The starting design is a 69-residue, three-helix minibinder that lays its first helix against the human ribosome maturation protein SBDS. Every structure and binding outcome described here comes from computation, not measurement.

Target sequence: SIFTPTNQIRLTNVAVVRMKRAGKRFEIACYKNKVVGWRSGVEKDLDEVLQTHSVFVNVSKGQVAKKEDLISAFGTDDQTEICKQILTKGEVQVSDKERHTQLEQMFRDIATIVADKCVNPETKRPYTVILIERAMKDIHYSVKTNKSTKQQALEVIKQLKEKMKIERAHMRLRFILPVNEGKKLKEKLKPLIKVIESEDYGQQLEIVCLIDPGCFREIDELIKKETKGKGSLEVLNLKDVEEGDEKFE

Starting binder: GDDDDDDEEEEEYRLLRILLGIWFVESGMSEEEREELERAYEEARRTARNAREAYYLLTEEYERIRRRR

Along helix 1, binder Leu15, Ile18, Ile22 and Val25 meet a largely nonpolar surface that includes target Leu11, Val14, Val16, Ala29, Phe56 and Val64. Binder Arg17 and Arg34 hydrogen-bond to the target backbone, while helix 3 reaches target Ile9 and Leu11.

## Variant 1

Leu15Gln, Gly21Ser, Arg34Glu and Tyr55Val span all three helices. Originally, Leu15 touches target Leu11 and Thr12, Gly21 lies near target Val59, Arg34 bonds to target Gly62, and Tyr55 meets target Ile9 and Leu11. When these substitutions enter the starting design, predicted binding declines. Gln15 and Ser21 gain backbone hydrogen bonds, but Glu34 disengages and the binder shifts, drawing Val25 from target Gly62 and Val64. These losses may outweigh the new bonds.

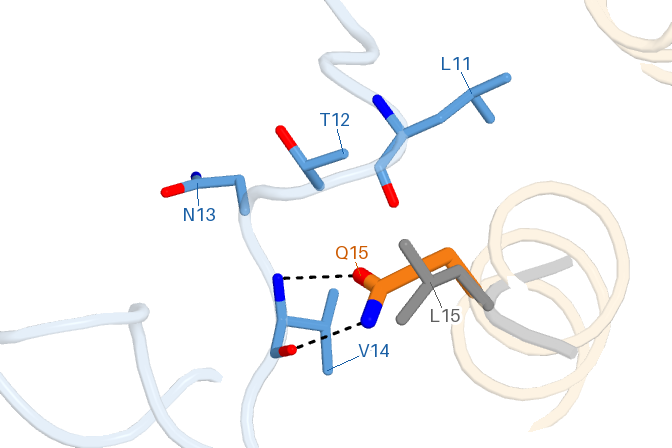
Leu15Gln beside target Leu11, Thr12 and Val14, with the old side chain gray, the new orange and target residues blue. Only one of the repeated predictions is pictured each time, with dashes for its possible hydrogen bonds; the text counts only contacts that most of the models share.

## Variant 2

Arg17Met, Ile18Val, Arg52Glu and Tyr55Arg alter residues facing target Ser60, Val14, Arg10 and Ile9, respectively. Against the starting design, the computed outcome is probably a loss. Val18 retains its contacts, but Met17 lacks the bond to target Ser60, and Arg55 brings positive charge near target Arg10. Either could be costly.

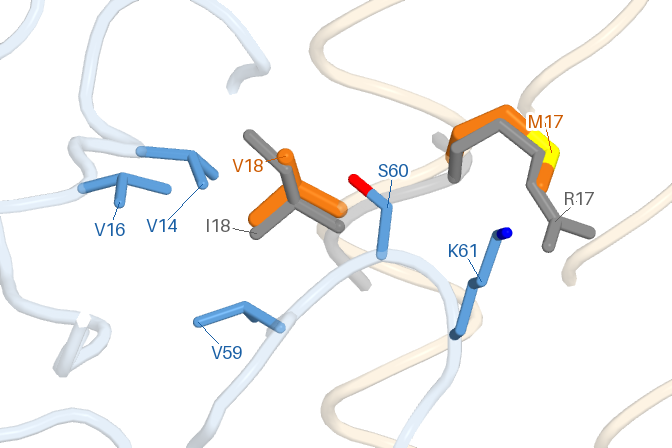
Ile18Val and Arg17Met with target Val14, Val16 and Ser60.

## Variant 3

Glu11Thr, Leu15Trp and Arg17Trp replace the partners of target Ser95, Leu11 and Ser60, while Tyr56Asp changes a residue without lasting contact. If we introduce all four, we see far looser predicted binding. The binder cannot be placed reliably, perhaps because two tryptophans crowd the interface.

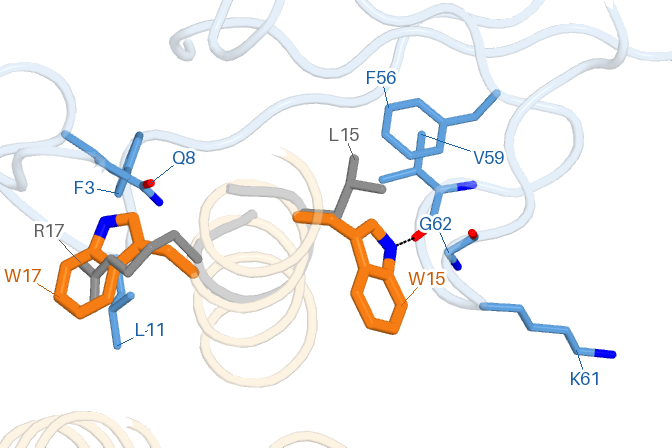
Leu15Trp and Arg17Trp with target Leu11, Phe56 and Val59, the old binder superimposed on the new pose.

## Variant 4

In helix 3, Tyr55Gln replaces the ring against target Ile9 and Leu11, and Arg64Glu reverses a charge outside the interface. The modeled complex suggests that the pair tightens binding, making this the current lead. Gln55 still touches target Leu11 and adds a hydrogen bond to the backbone of target Ile9. That bond plausibly helps, although neither substitution is tested alone.

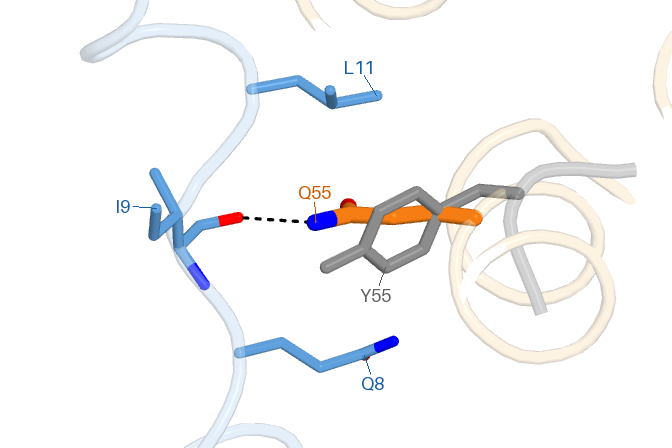
Tyr55Gln with target Gln8, Ile9 and Leu11.

## Variant 5

Phe24Met changes a residue resting on target Gly62, and Arg52Glu one with no stable partner. When both enter the current lead, predicted binding holds steady, and neither is kept. Met24 only grazes the target, but contacts gained elsewhere, including binder Trp23 with target Pro5, may compensate.

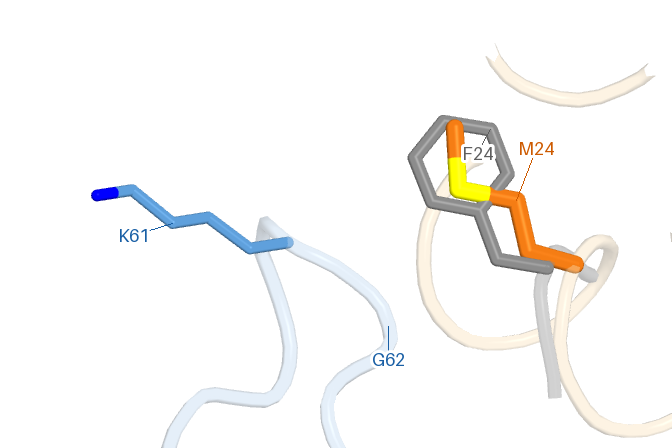
Phe24Met with target Lys61 and Gly62.

## Variant 6

Ile18Phe, Gly21Arg, Gln55Phe and Tyr56Asp come together. Beforehand, Ile18 covers target Val14 and Val16, Gly21 skims target Val59, Gln55 bonds to target Ile9, and Tyr56 brushes target Gln8. Relative to the current lead, the predicted outcome is a large loss. No dependable arrangement emerges; bulk at positions 18 and 21 may obstruct docking, and phenylalanine cannot supply glutamine's hydrogen bond.

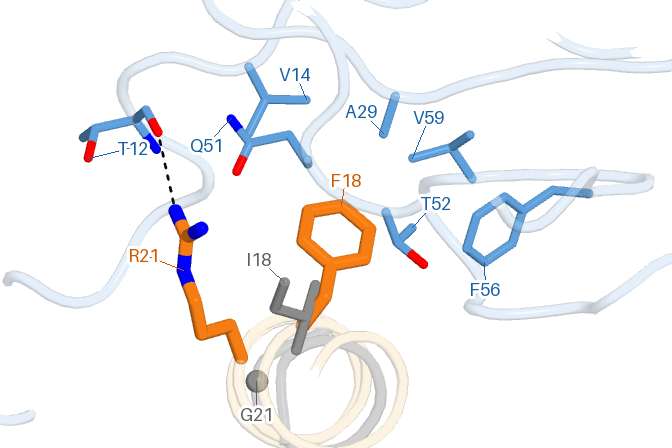
Ile18Phe and Gly21Arg with target Val14, Phe56 and Val59, the old binder superimposed on the new pose.

## Variant 7

Leu15Val shortens a side chain against target Leu11, and Glu26Gln neutralizes one near target Gln51 and Thr52. If we introduce both, we see steady computed binding, so the current lead stands. Val15 touches target Leu11 and Val14, and Gln26 bonds to the backbone of target Gln51. Binder Ile18 loses target Val14, however, possibly canceling the gains.

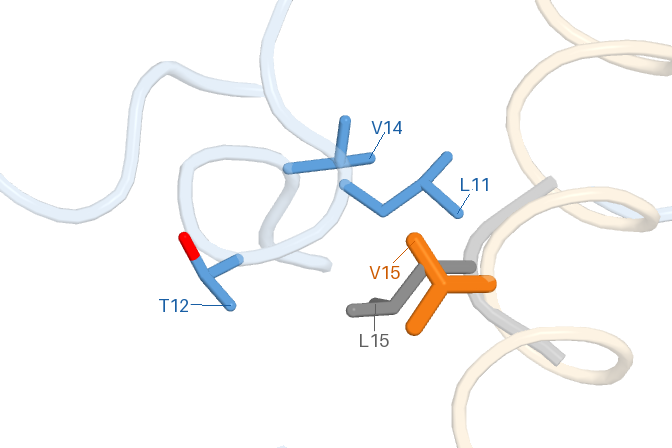
Leu15Val with target Leu11, Thr12 and Val14.

## Variant 8

Ile18Lys and Ile22Leu alter the middle of the interface, where Ile18 meets target Val14 and Val16 and Ile22 meets target Ala29 and Gln51. Modeling suggests that the pair greatly loosens binding. The new contacts are uncertain. Burying lysine's charge against valines is a likely penalty, though Leu22 may contribute.

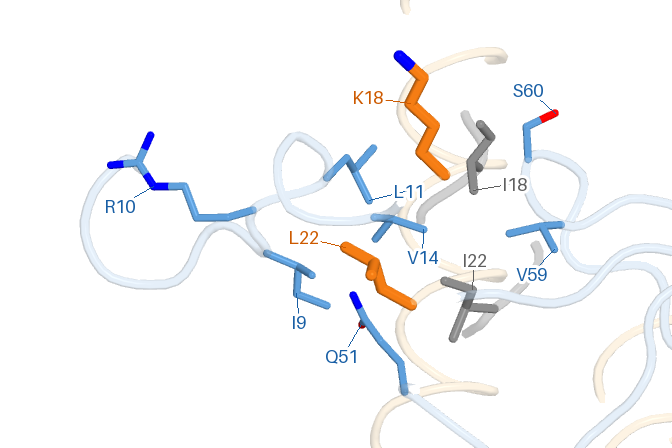
Ile18Lys and Ile22Leu with target Val14, Gln51 and Val59.

## Variant 9

Ile18Lys now accompanies Arg17Ser, which replaces a residue in light contact with target Ser60 and Lys61. When these enter the current lead, predicted binding declines sharply, again without a trustworthy placement. The shared lysine strengthens the inference that this nonpolar patch disfavors charge.

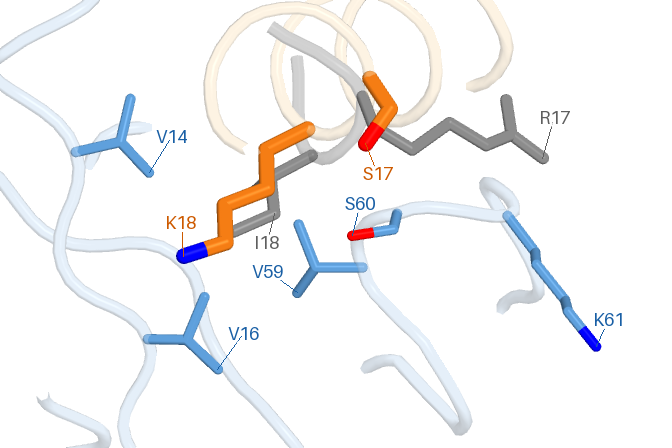
Arg17Ser and Ile18Lys with target Val14, Val16 and Ser60.

## Variant 10

Leu16Phe enlarges a partner of target Leu11, while Val25Thr adds a hydroxyl where valine meets target Phe56, Gly62 and Val64. The computed outcome, compared with the current lead, is a large loss. The binder's position is unresolved, so crowding at position 16 and buried polarity at 25 both remain possible causes.

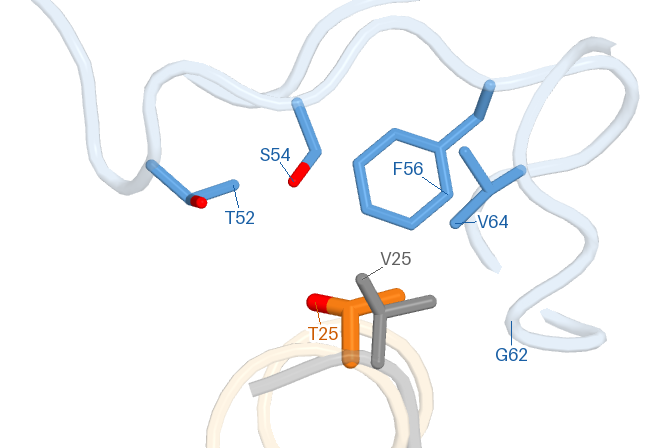
Val25Thr with target Phe56, Gly62 and Val64.

## Variant 11

Glu11Asn removes a charge beside target Ser95 and Glu98, and Leu16Ile reshapes a contact with target Leu11. If we make both substitutions, we see little change in predicted binding, and neither is retained. Asn11 still meets target Ser95 and Ile16 target Leu11, which may explain the tolerance.

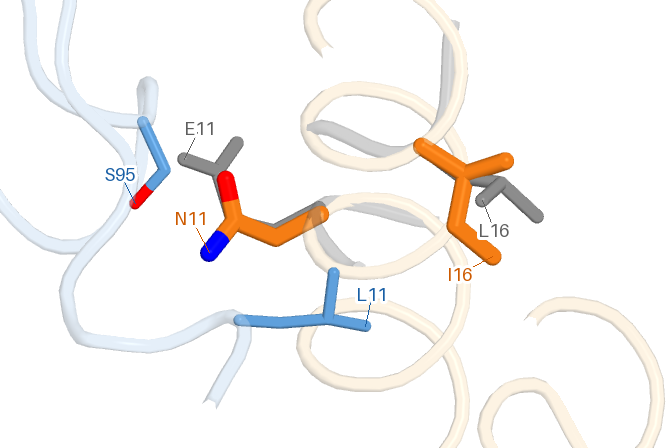
Glu11Asn and Leu16Ile with target Ser95 and Leu11.

## Variant 12

Asp4Glu lengthens an unengaged residue early in helix 1, and Leu16Met changes the same neighbor of target Leu11. The modeled complex suggests looser binding than in the current lead. Met16 preserves that contact and Glu4 grazes target Lys97, so the contacts do not explain the decline.

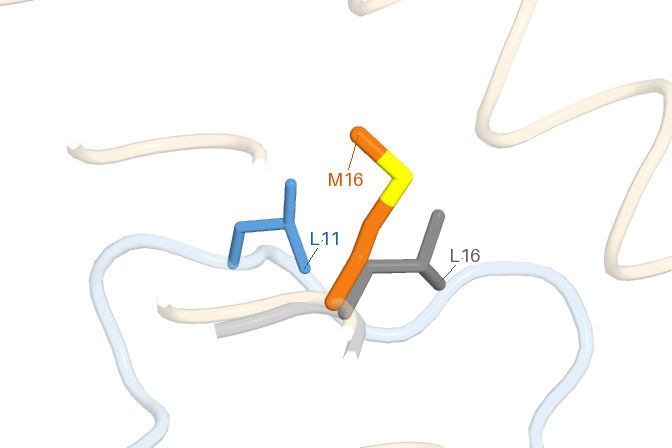
Leu16Met with target Leu11.

## Variant 13

Glu12Gln alters a residue just reaching target Leu11, and Arg52Leu one without a consistent partner. When both enter the current lead, predicted binding falls steeply. Local contacts scarcely change, but the binder shifts, separating Val25 from target Phe56 and bringing binder Arg14 near target Arg18. That movement probably hurts, though its cause is unclear.

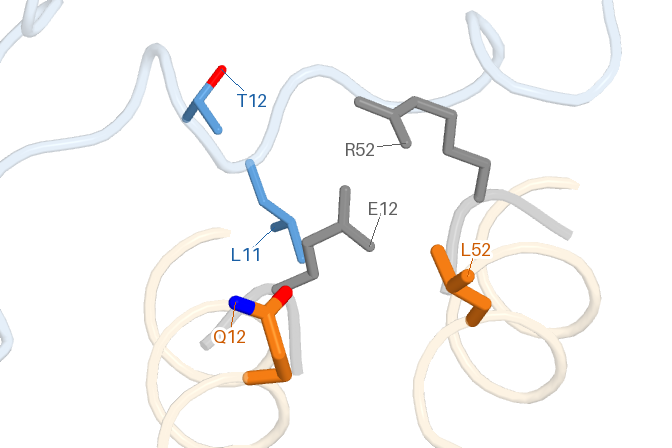
Glu12Gln and Arg52Leu, with target Leu11 and Thr12.

## Variant 14

Glu12Leu revisits the marginal contact with target Leu11, alongside Glu64Ala outside the interface. Against the current lead, the predicted outcome is a gain, and both are carried forward. Leu12 now rests against target Leu11, plausibly extending the hydrophobic interface, although a contribution from Ala64 cannot be excluded.

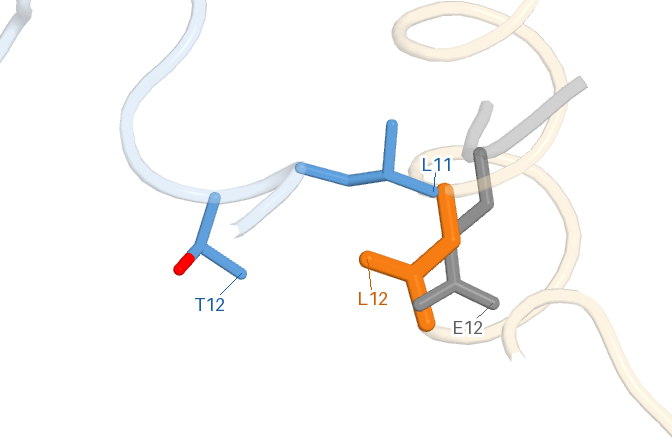
Glu12Leu with target Leu11 and Thr12.

## Variant 15

Ile18Val trims the residue over target Val14 and Val16, and Leu19Ile reshapes the one against target Ile9. If we introduce them into the new lead, modeled binding stays level, and the pair is not adopted. Both preserve their contacts and Ile19 also reaches target Val14, suggesting that similar aliphatic shapes fit here.

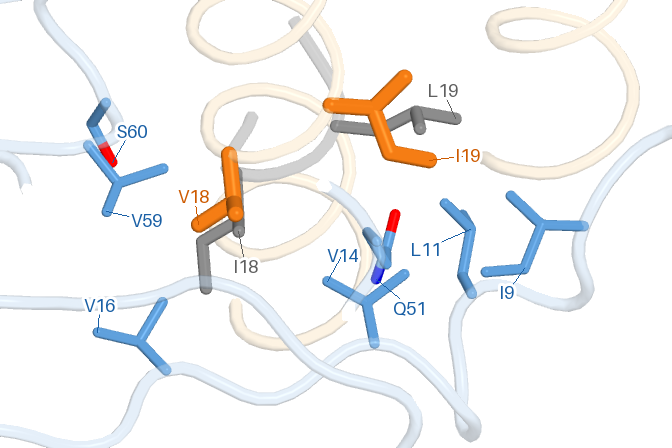
Ile18Val and Leu19Ile with target Ile9, Val14 and Val16.

## Variant 16

Ile18Val returns with Asp7Glu, at a fringe contact with target Lys97, and with Ser27Ala and Met29Leu, at positions lacking stable partners. Modeling suggests slightly tighter binding, and all four join the current lead. Val18 keeps both target valines, and binder Thr59 gains a contact with target Phe3. The substituted residues' own contacts do not explain the gain.

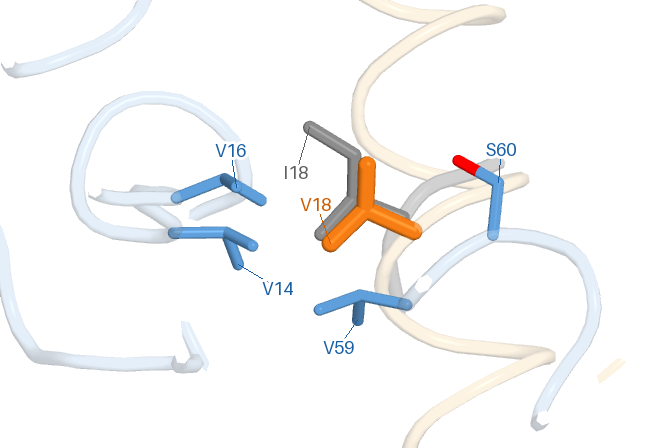
Ile18Val with target Val14, Val16 and Val59.

## The final design and the target's preferences

Variant 16 is the best overall, with predicted binding far better than at the start. It carries Asp7Glu, Glu12Leu, Ile18Val, Ser27Ala, Met29Leu, Tyr55Gln and Arg64Ala.

Final binder: GDDDDDEEEEELYRLLRVLLGIWFVEAGLSEEEREELERAYEEARRTARNAREAQYLLTEEYEAIRRRR

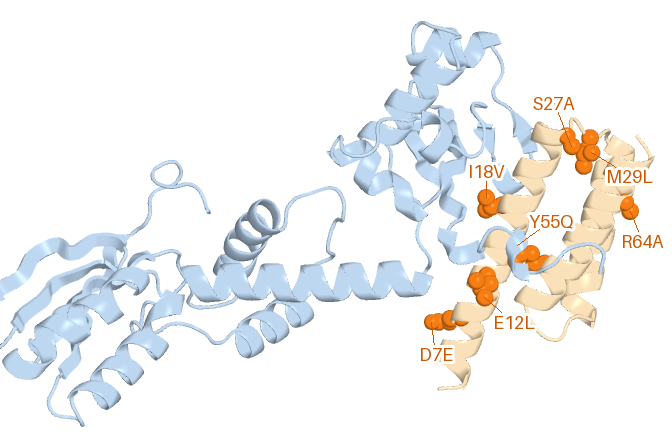
The final complex, with the target pale blue, the binder pale orange and side chains differing from the start as orange spheres.

The predictions favor a helix faced with moderately sized aliphatic residues. Binder leucines 12, 15 and 16 surround target Leu11, and Leu19 meets target Ile9. Valine or isoleucine at 18 covers target Val14 and Val16, Ile22 meets target Ala29, and Val25 sits against target Phe56 and Val64. Around this core, the favored design hydrogen-bonds to the target backbone through long polar side chains: Arg17 to target Ser60, Arg34 to target Gly62 and Gln55 to target Ile9.

The predictions disfavor variants with lysine at binder position 18, threonine at 25, or bulky replacements at 15 through 18 and 21. Because substitutions always arrive in groups, each of these preferences remains an inference.